Designing a nanobody against CutA

The target is the divalent-cation tolerance protein CutA from Alphaproteobacteria.

Target sequence: MIKDKFCFVYVTVENFEQAELIAELAIKDKLVACANIFPESHSMFEWKGEVKLEKETVLLLKTLVNKYDLLEKLIIKNHVYETPCILKIDVSKGHKDFLKWVETSVSLSD

Starting nanobody, numbered sequentially rather than by an antibody scheme: EVQLVESGGGVVQPGGSLRLSCVASRINFDKIAMAWYRQTPGNQRDWLATIKSDGTTFYADSVKGRFTVSRDNAKNTVYLQMNSLRPEDTALYYCRDRPGGYWGQGTLVTVSS

Structure prediction before any mutation:
């Protein structure tokens, strides 16, 4: 099943520079096929009794499910937050040629 | 209530050095990451450096090699050692905990000849 093979990984980071670093390292290590960086997102959450509104950057990574555990370790190692948002989202359906490109893009080669 | 008090700012010549301090109160300091930011008038605050609870450090490219972040958990204090200062480093400097939302008053650094 496609959901058992392909995934997105959703990450929030401090800013564009940090997202770019993580994406570059993950692509170089063949852990992701590509990344989308959304430079400005407004995150709302409760902190110490107050609802906060903070600016963050969203990083969306496209890869195989079997890359997730190593990818998570790379993200944690390079993430400035103590408890980073890293969520795997399974892909249930997608354009066949794009999914094939994702698969070949994360294949190891010399 | 969480309080963050920055200090150590001042006027310095280009090429000079300053050490900023930030004392945090009423937080579980040894379990959280602490970060430094700076702001010029009319602009958003820019992230500069983070030090995590385990001592791991991260730096923005604009300050890497010139600034060093450190922490002293016994004193609930985070430091920013700034070397090779440039006029473009002139800004109001803030510390904060993450994911917290508090901003202190900041400490002003002016780099001018």
């Amino acid at each position: 099943m496609i959901k058992d093979k392909f995934c997105f990984v959703y990450v929030t980071v401090e800013n564009f520079e940090q997202a770019e670093l993580i994406a570059e390292l993950a692509i170089k290590d063949k852990l992701v096929a590509c990344a989308n960086i959304f430079p400005e997102s407004h995150s709302m959450f409760e902190w110490k009794g107050e609802v906060k509104l903070e600016k963050e950057t969203v990083l969306l990574l496209k890869t195989l499910v079997n890359k997730y555990d190593l990818l998570e370790k790379l993200i944690i190692k390079n993430h400035v937050y103590e408890t980073p948002c890293i969520l795997k989202i399974d892909v249930s359906k997608g354009h066949k040629d794009f999914l094939k490109w994702v698969e070949t893009s994360v294949s190891l080669s010399d | 209530e969480v309080q963050l008090v920055e200090s150590g700012g001042g006027v310095v010549q280009p090429g000079g050095s300053l050490r900023l301090s930030c004392v945090a109160s009423r937080i579980n300091f040894d379990k959280i990451a602490m970060a430094w930011y700076r702001q010029t008038p009319g602009n958003q605050r820019d992230w500069l450096a983070t030090i995590k609870s385990d001592g791991t450090t991260f730096y923005a490219d604009s300050v890497k090699g010139r600034f060093t972040v450190s922490r002293d958990n016994a004193k609930n204090t985070v430091y920013l050692q700034m070397n090779s200062l440039r006029p473009e480093d002139t800004a109001l400097y803030y510390c904060r905990d993450r994911p917290g939302g508090y901003w202190g008053q900041g400490t002003l650094v002016t780099v001018s000849s």

Nothing here is measured in a lab: the structures are predictions, and each outcome reflects a computed score for the interface.

The first design changes the nanobody's glycine 101 to tryptophan, in the CDR3 loop, and scores about level with the start. Gly101 only grazes CutA's Trp47, Lys52 and Glu54, whereas the tryptophan packs against the target's Phe45 and Trp47. Meanwhile, the nanobody's Val2 loses its contact with CutA's Lys48, which may offset the gain. The starting sequence remains the working design, the one on which new substitutions are made.

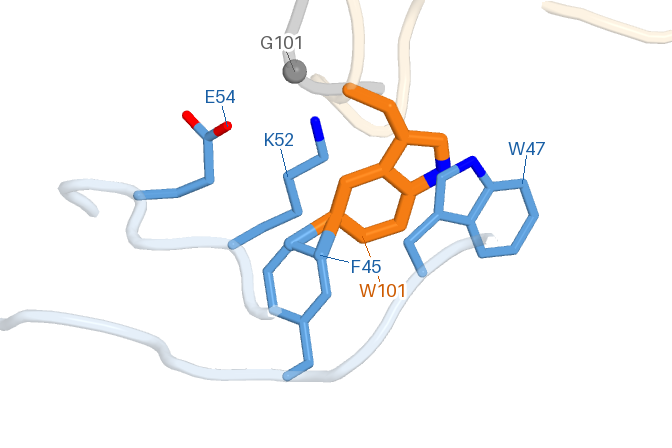
Glycine 101 to tryptophan, with the old residue in gray, the new one in orange and CutA's Phe45, Trp47, Lys52 and Glu54 in blue. These views use one predicted model apiece and draw its polar contacts as dashes; the description keeps to bonds found in a majority of the models.

Changing threonine 50 to leucine, in CDR2, makes the modelled interaction much weaker. Thr50 rests against CutA's Val80, and with leucine there the nanobody can no longer be placed with confidence. Leucine is ordinarily a good partner for valine, so the trouble may be a lack of room for the longer side chain. The threonine stays.

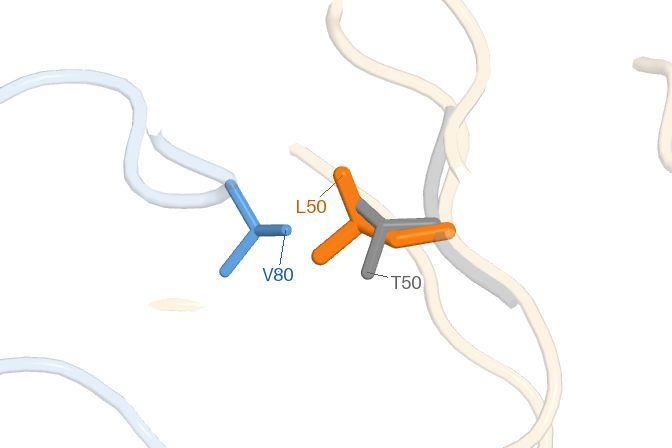
Threonine 50 to leucine, beside CutA's Val80.

The next design pairs lysine 31 to asparagine, in CDR1, with threonine 50 to tyrosine, and it scores far below the working design. Lys31 has only a glancing contact with CutA's Glu82, while Thr50 sits against the target's Val80. The variant yields no reliable arrangement and is dropped. Crowding by the tyrosine ring would agree with the leucine result, but the two substitutions cannot be judged separately.

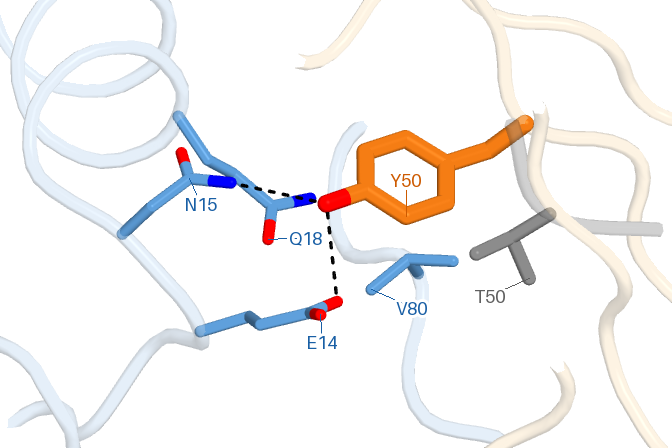
Threonine 50 to tyrosine, with CutA's Glu14, Asn15, Gln18 and Val80.

Together, tyrosine 59 to glycine in CDR2 and glycine 101 to serine in CDR3 are predicted to be tolerated, with no real gain. Tyr59 just brushes CutA's Glu17, and the glycine makes no lasting contact. Ser101 only skims the target's Lys52. Neither position engages CutA much before or after, which probably explains the flat result. The working design is unchanged.

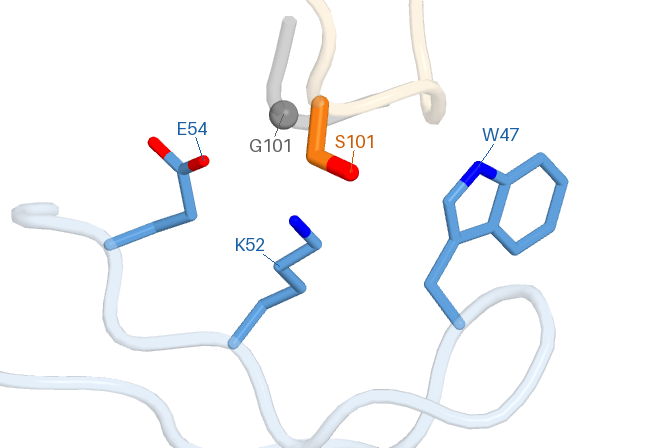
Glycine 101 to serine, near CutA's Trp47, Lys52 and Glu54.

When serine 53 to arginine, in CDR2, is combined with glycine 101 to tryptophan, the modelled interaction gets stronger. Ser53 hydrogen bonds to CutA's Glu82 through both backbone and side chain. Arginine keeps the backbone bond, lies against the glutamate and forms a salt bridge with it, and the nanobody's Ala33 and Lys52 now pack against Glu82 too. Trp101 meets the target's Phe45 and Glu54. On the other side of the balance, the nanobody's Arg98 loses its salt bridge to CutA's Glu14, and its Val2 leaves the target's Lys48.

Since the tryptophan alone makes little difference, the arginine appears to tip the result, although it may need the tryptophan to do so. Both enter the working design.

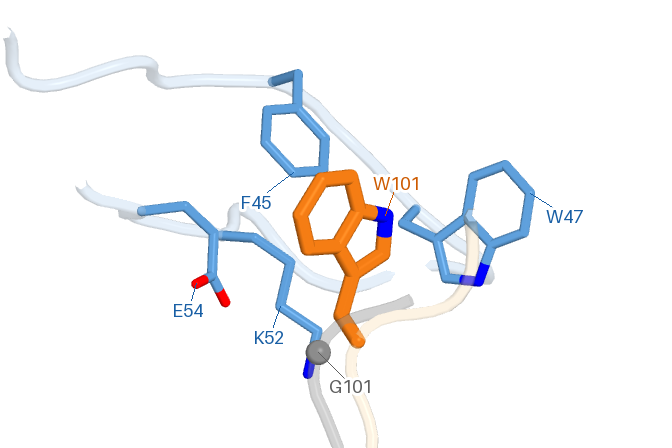
Glycine 101 to tryptophan, among CutA's Phe45, Trp47, Lys52 and Glu54.

A design with threonine 50 to serine is inferior by the score and is set aside. Serine still touches CutA's Val80, but the nanobody's Lys52 trades a hydrogen bond to the backbone of the target's Tyr81 for one to that of Ile76. Serine is threonine without its methyl group, so that small group may help fill the space and hold CDR2 in position.

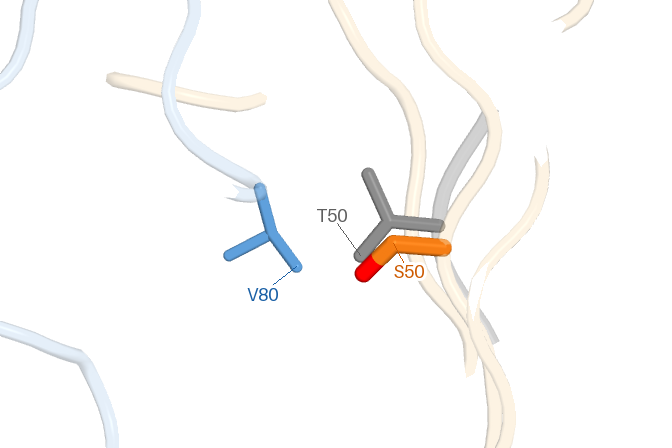
Threonine 50 to serine, next to CutA's Val80.

Threonine 50 to leucine comes up again, now alongside Arg53 and Trp101, and is predicted to be severely damaging. Where threonine fits against CutA's Val80, leucine again leaves the complex without a dependable model. With both a smaller and a larger residue faring worse, the site seems to call for a close match in size, and Thr50 is retained.

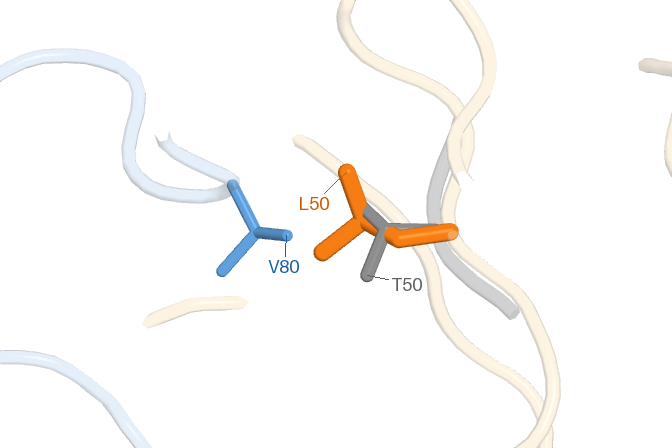
Threonine 50 to leucine, shown with the target's Val80.

Swapping tryptophan 101 to phenylalanine leaves the modelled interaction about as strong as before. Both side chains lie against CutA's Phe45 and Glu54, so a single aromatic ring seems able to do what the larger indole does here. The working design keeps its tryptophan.

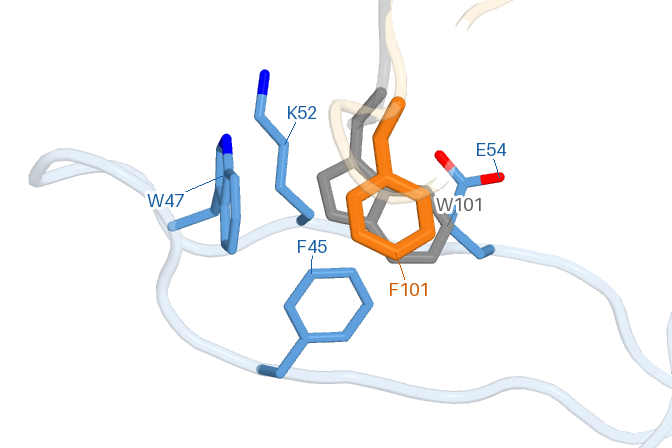
Tryptophan 101 to phenylalanine, with CutA's Phe45, Trp47, Lys52 and Glu54.

One step along CDR3, tyrosine 102 to aspartate scores on a par with the working design. The tyrosine leans on CutA's Trp47, while the aspartate forms salt bridges with the target's Lys48 and Lys52. Pairing charges means stripping some water from them, and what benefit remains may only replace the lost aromatic packing. The substitution is not carried forward.

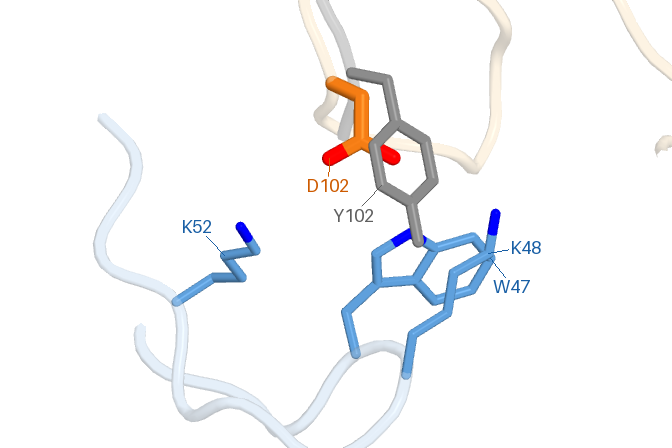
Tyrosine 102 to aspartate, near CutA's Trp47, Lys48 and Lys52.

Glycine 100 to methionine, also in CDR3, is predicted to be neutral. Glycine hardly reaches CutA's Trp47, whereas methionine packs against it and makes a backbone hydrogen bond to it. The nanobody's Arg98 also regains its salt bridge with the target's Glu14. These added contacts do not explain the unchanged score, and the methionine is not adopted.

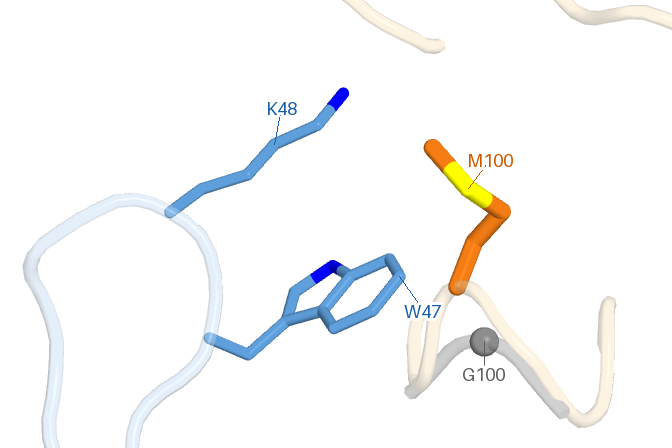
Glycine 100 to methionine, beside CutA's Trp47 and Lys48.

At the same position, glycine 100 to isoleucine is superior by the score. Like the glycine, Ile100 makes only faint contact with CutA's Trp47. The gains appear elsewhere: the nanobody's Pro99 forms a backbone hydrogen bond to that tryptophan, and its framework Gln44 meets the target's Lys55. Isoleucine branches close to the backbone and restricts it more than glycine or methionine does, so it may steady a useful loop shape. Ile100 joins the working design.

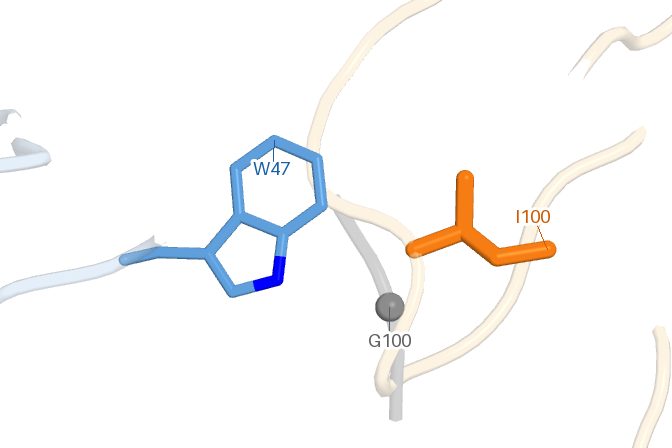
Glycine 100 to isoleucine, with CutA's Trp47.

Back in CDR2, phenylalanine 58 to threonine weakens the modelled interaction sharply. The phenyl ring covers CutA's Asn78, His79 and Val80, where a helix runs into a loop. A small, polar threonine probably cannot span that surface, and the variant's position on the target becomes uncertain. Phe58 stays.

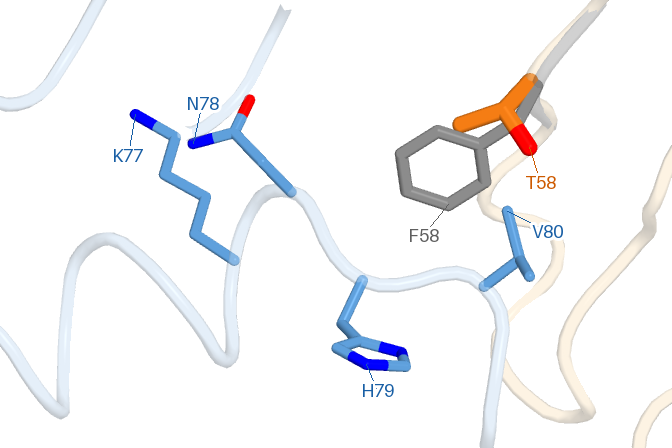
Phenylalanine 58 to threonine, overlaid on the earlier design's pose, with CutA's Lys77, Asn78, His79 and Val80.

A design combining alanine 33 to arginine, in CDR1, with tryptophan 101 to arginine scores far below the working design. Ala33 tucks against CutA's Glu82, and Trp101 by now contacts the target's Phe45, Trp47, Lys52 and Glu54. Although each arginine would have a glutamate nearby, no trustworthy complex emerges. Crowding at position 33, loss of the ring at 101, or both could be responsible. Neither substitution is kept.

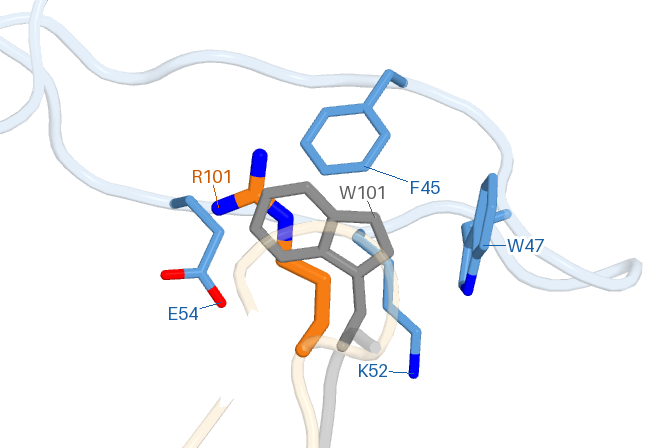
Tryptophan 101 to arginine, among CutA's Phe45, Trp47, Lys52 and Glu54.

Arginine 53 to tyrosine, together with arginine 96 to tyrosine in CDR3, is predicted to be highly damaging. In the working design, Arg53 lies against CutA's Glu82 and keeps its backbone hydrogen bond, though the earlier salt bridge is no longer seen. Arg96 forms a salt bridge with the target's Glu54. Removing positive charge from beside both glutamates is a plausible cause, but the variant has no settled pose and neither change can be singled out. Both arginines remain.

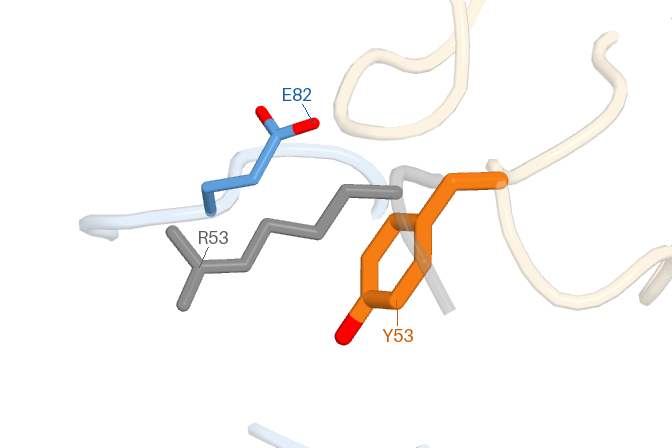
Arginine 53 to tyrosine, next to CutA's Glu82.

With asparagine 28 to proline, in CDR1, the score hardly moves. Neither residue makes consistent contact with CutA, and the loop apparently accommodates proline's rigid backbone. The working design continues with Asn28.

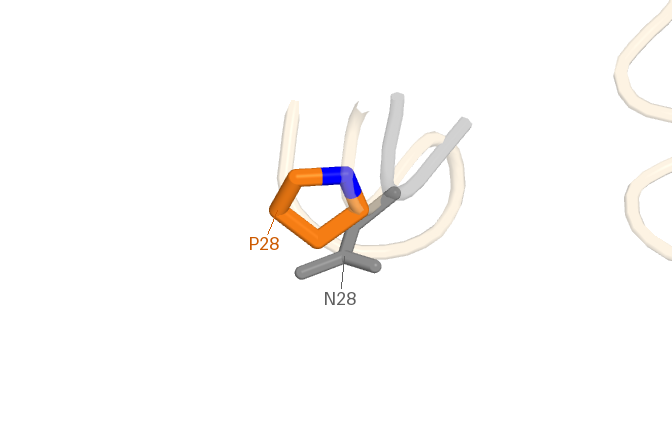
Asparagine 28 to proline, with no CutA residue close enough to be drawn.

Changing arginine 53 to aspartate makes the modelled interaction far weaker. Arginine offers CutA's Glu82 a long, positively charged side chain to rest against, whereas aspartate would put one negative charge beside another. Repulsion is the likely explanation, though the resulting complex is too uncertain to show it. The aspartate is discarded.

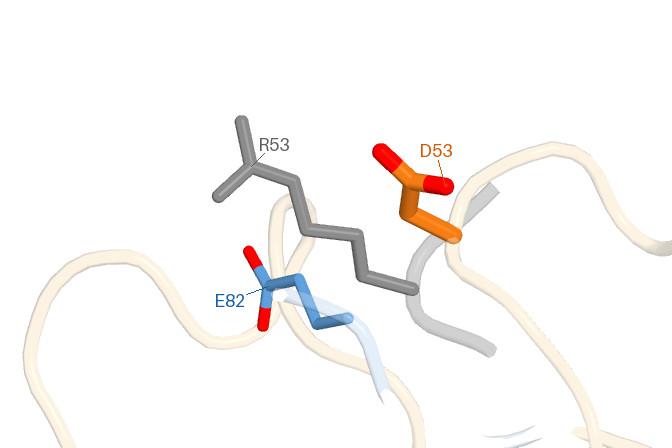
Arginine 53 to aspartate, with the target's Glu82.

Tyrosine 102 to isoleucine scores above the working design. At this stage Tyr102 only grazes CutA's Trp47, and isoleucine packs properly against it, while the nanobody's Ala33 loses its contact with the target's Glu82. A compact hydrophobic side chain may suit the indole surface better in the loop's present shape. Ile102 is carried forward.

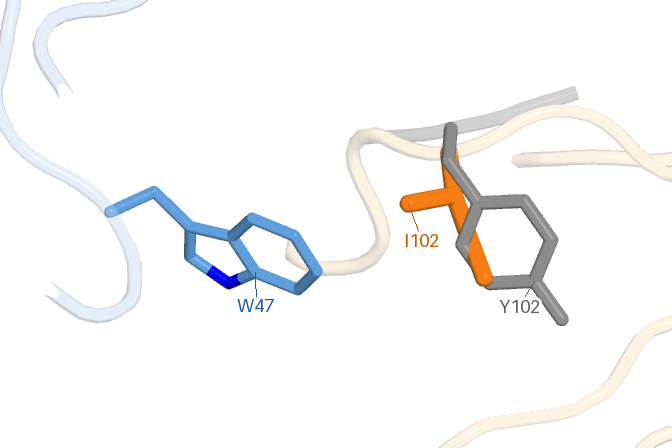
Tyrosine 102 to isoleucine, beside CutA's Trp47.

This is the best design overall. It carries serine 53 to arginine, glycine 100 to isoleucine, glycine 101 to tryptophan and tyrosine 102 to isoleucine. It scores far above the start, and its interface is predicted with confidence.

Final sequence: EVQLVESGGGVVQPGGSLRLSCVASRINFDKIAMAWYRQTPGNQRDWLATIKRDGTTFYADSVKGRFTVSRDNAKNTVYLQMNSLRPEDTALYYCRDRPIWIWGQGTLVTVSS

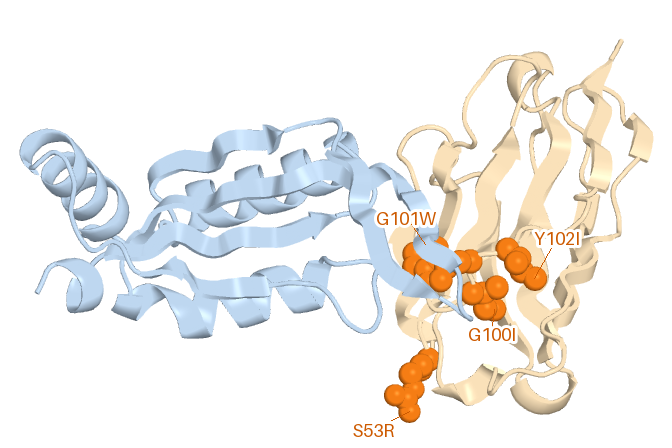
The whole final complex, with CutA in pale blue, the nanobody in pale orange and the side chains that differ from the start as orange spheres.

The predictions favor a binder that engages two main patches of CutA. The first runs from the target's Asn78 to Glu82 and is met largely by CDR2. Here the nanobody does best with a broad ring at position 58, a threonine at 50 against CutA's Val80, and an arginine at 53 beside CutA's Glu82. Its Lys52, never varied, adds hydrogen bonds to the backbone of the target's His79 and Tyr81.

The second patch surrounds CutA's Phe45 and Trp47 and is met by CDR3. The favored residues are an aromatic at 101, where tryptophan and phenylalanine score alike, an isoleucine at 102 for packing, and an isoleucine at 100 that may act through loop shape. Nearby, the nanobody's Arg96 and Arg98 form salt bridges with CutA's Glu54 and Glu56, respectively. Its framework residues Tyr37, Gln44, Trp47 and Asp61 also touch the target, though their importance is untested.

The predictions argue against making position 50 larger or smaller, trading the ring at 58 for a small polar residue, or placing a negative charge at 53. They also disfavor arginines at 33 and 101 together, and tyrosines at 53 and 96 together. Extra contacts alone do not ensure a predicted gain: the favored designs preserve the close fit around CutA's Val80, keep positive charge near its glutamates and bring hydrophobic side chains to its Phe45 and Trp47.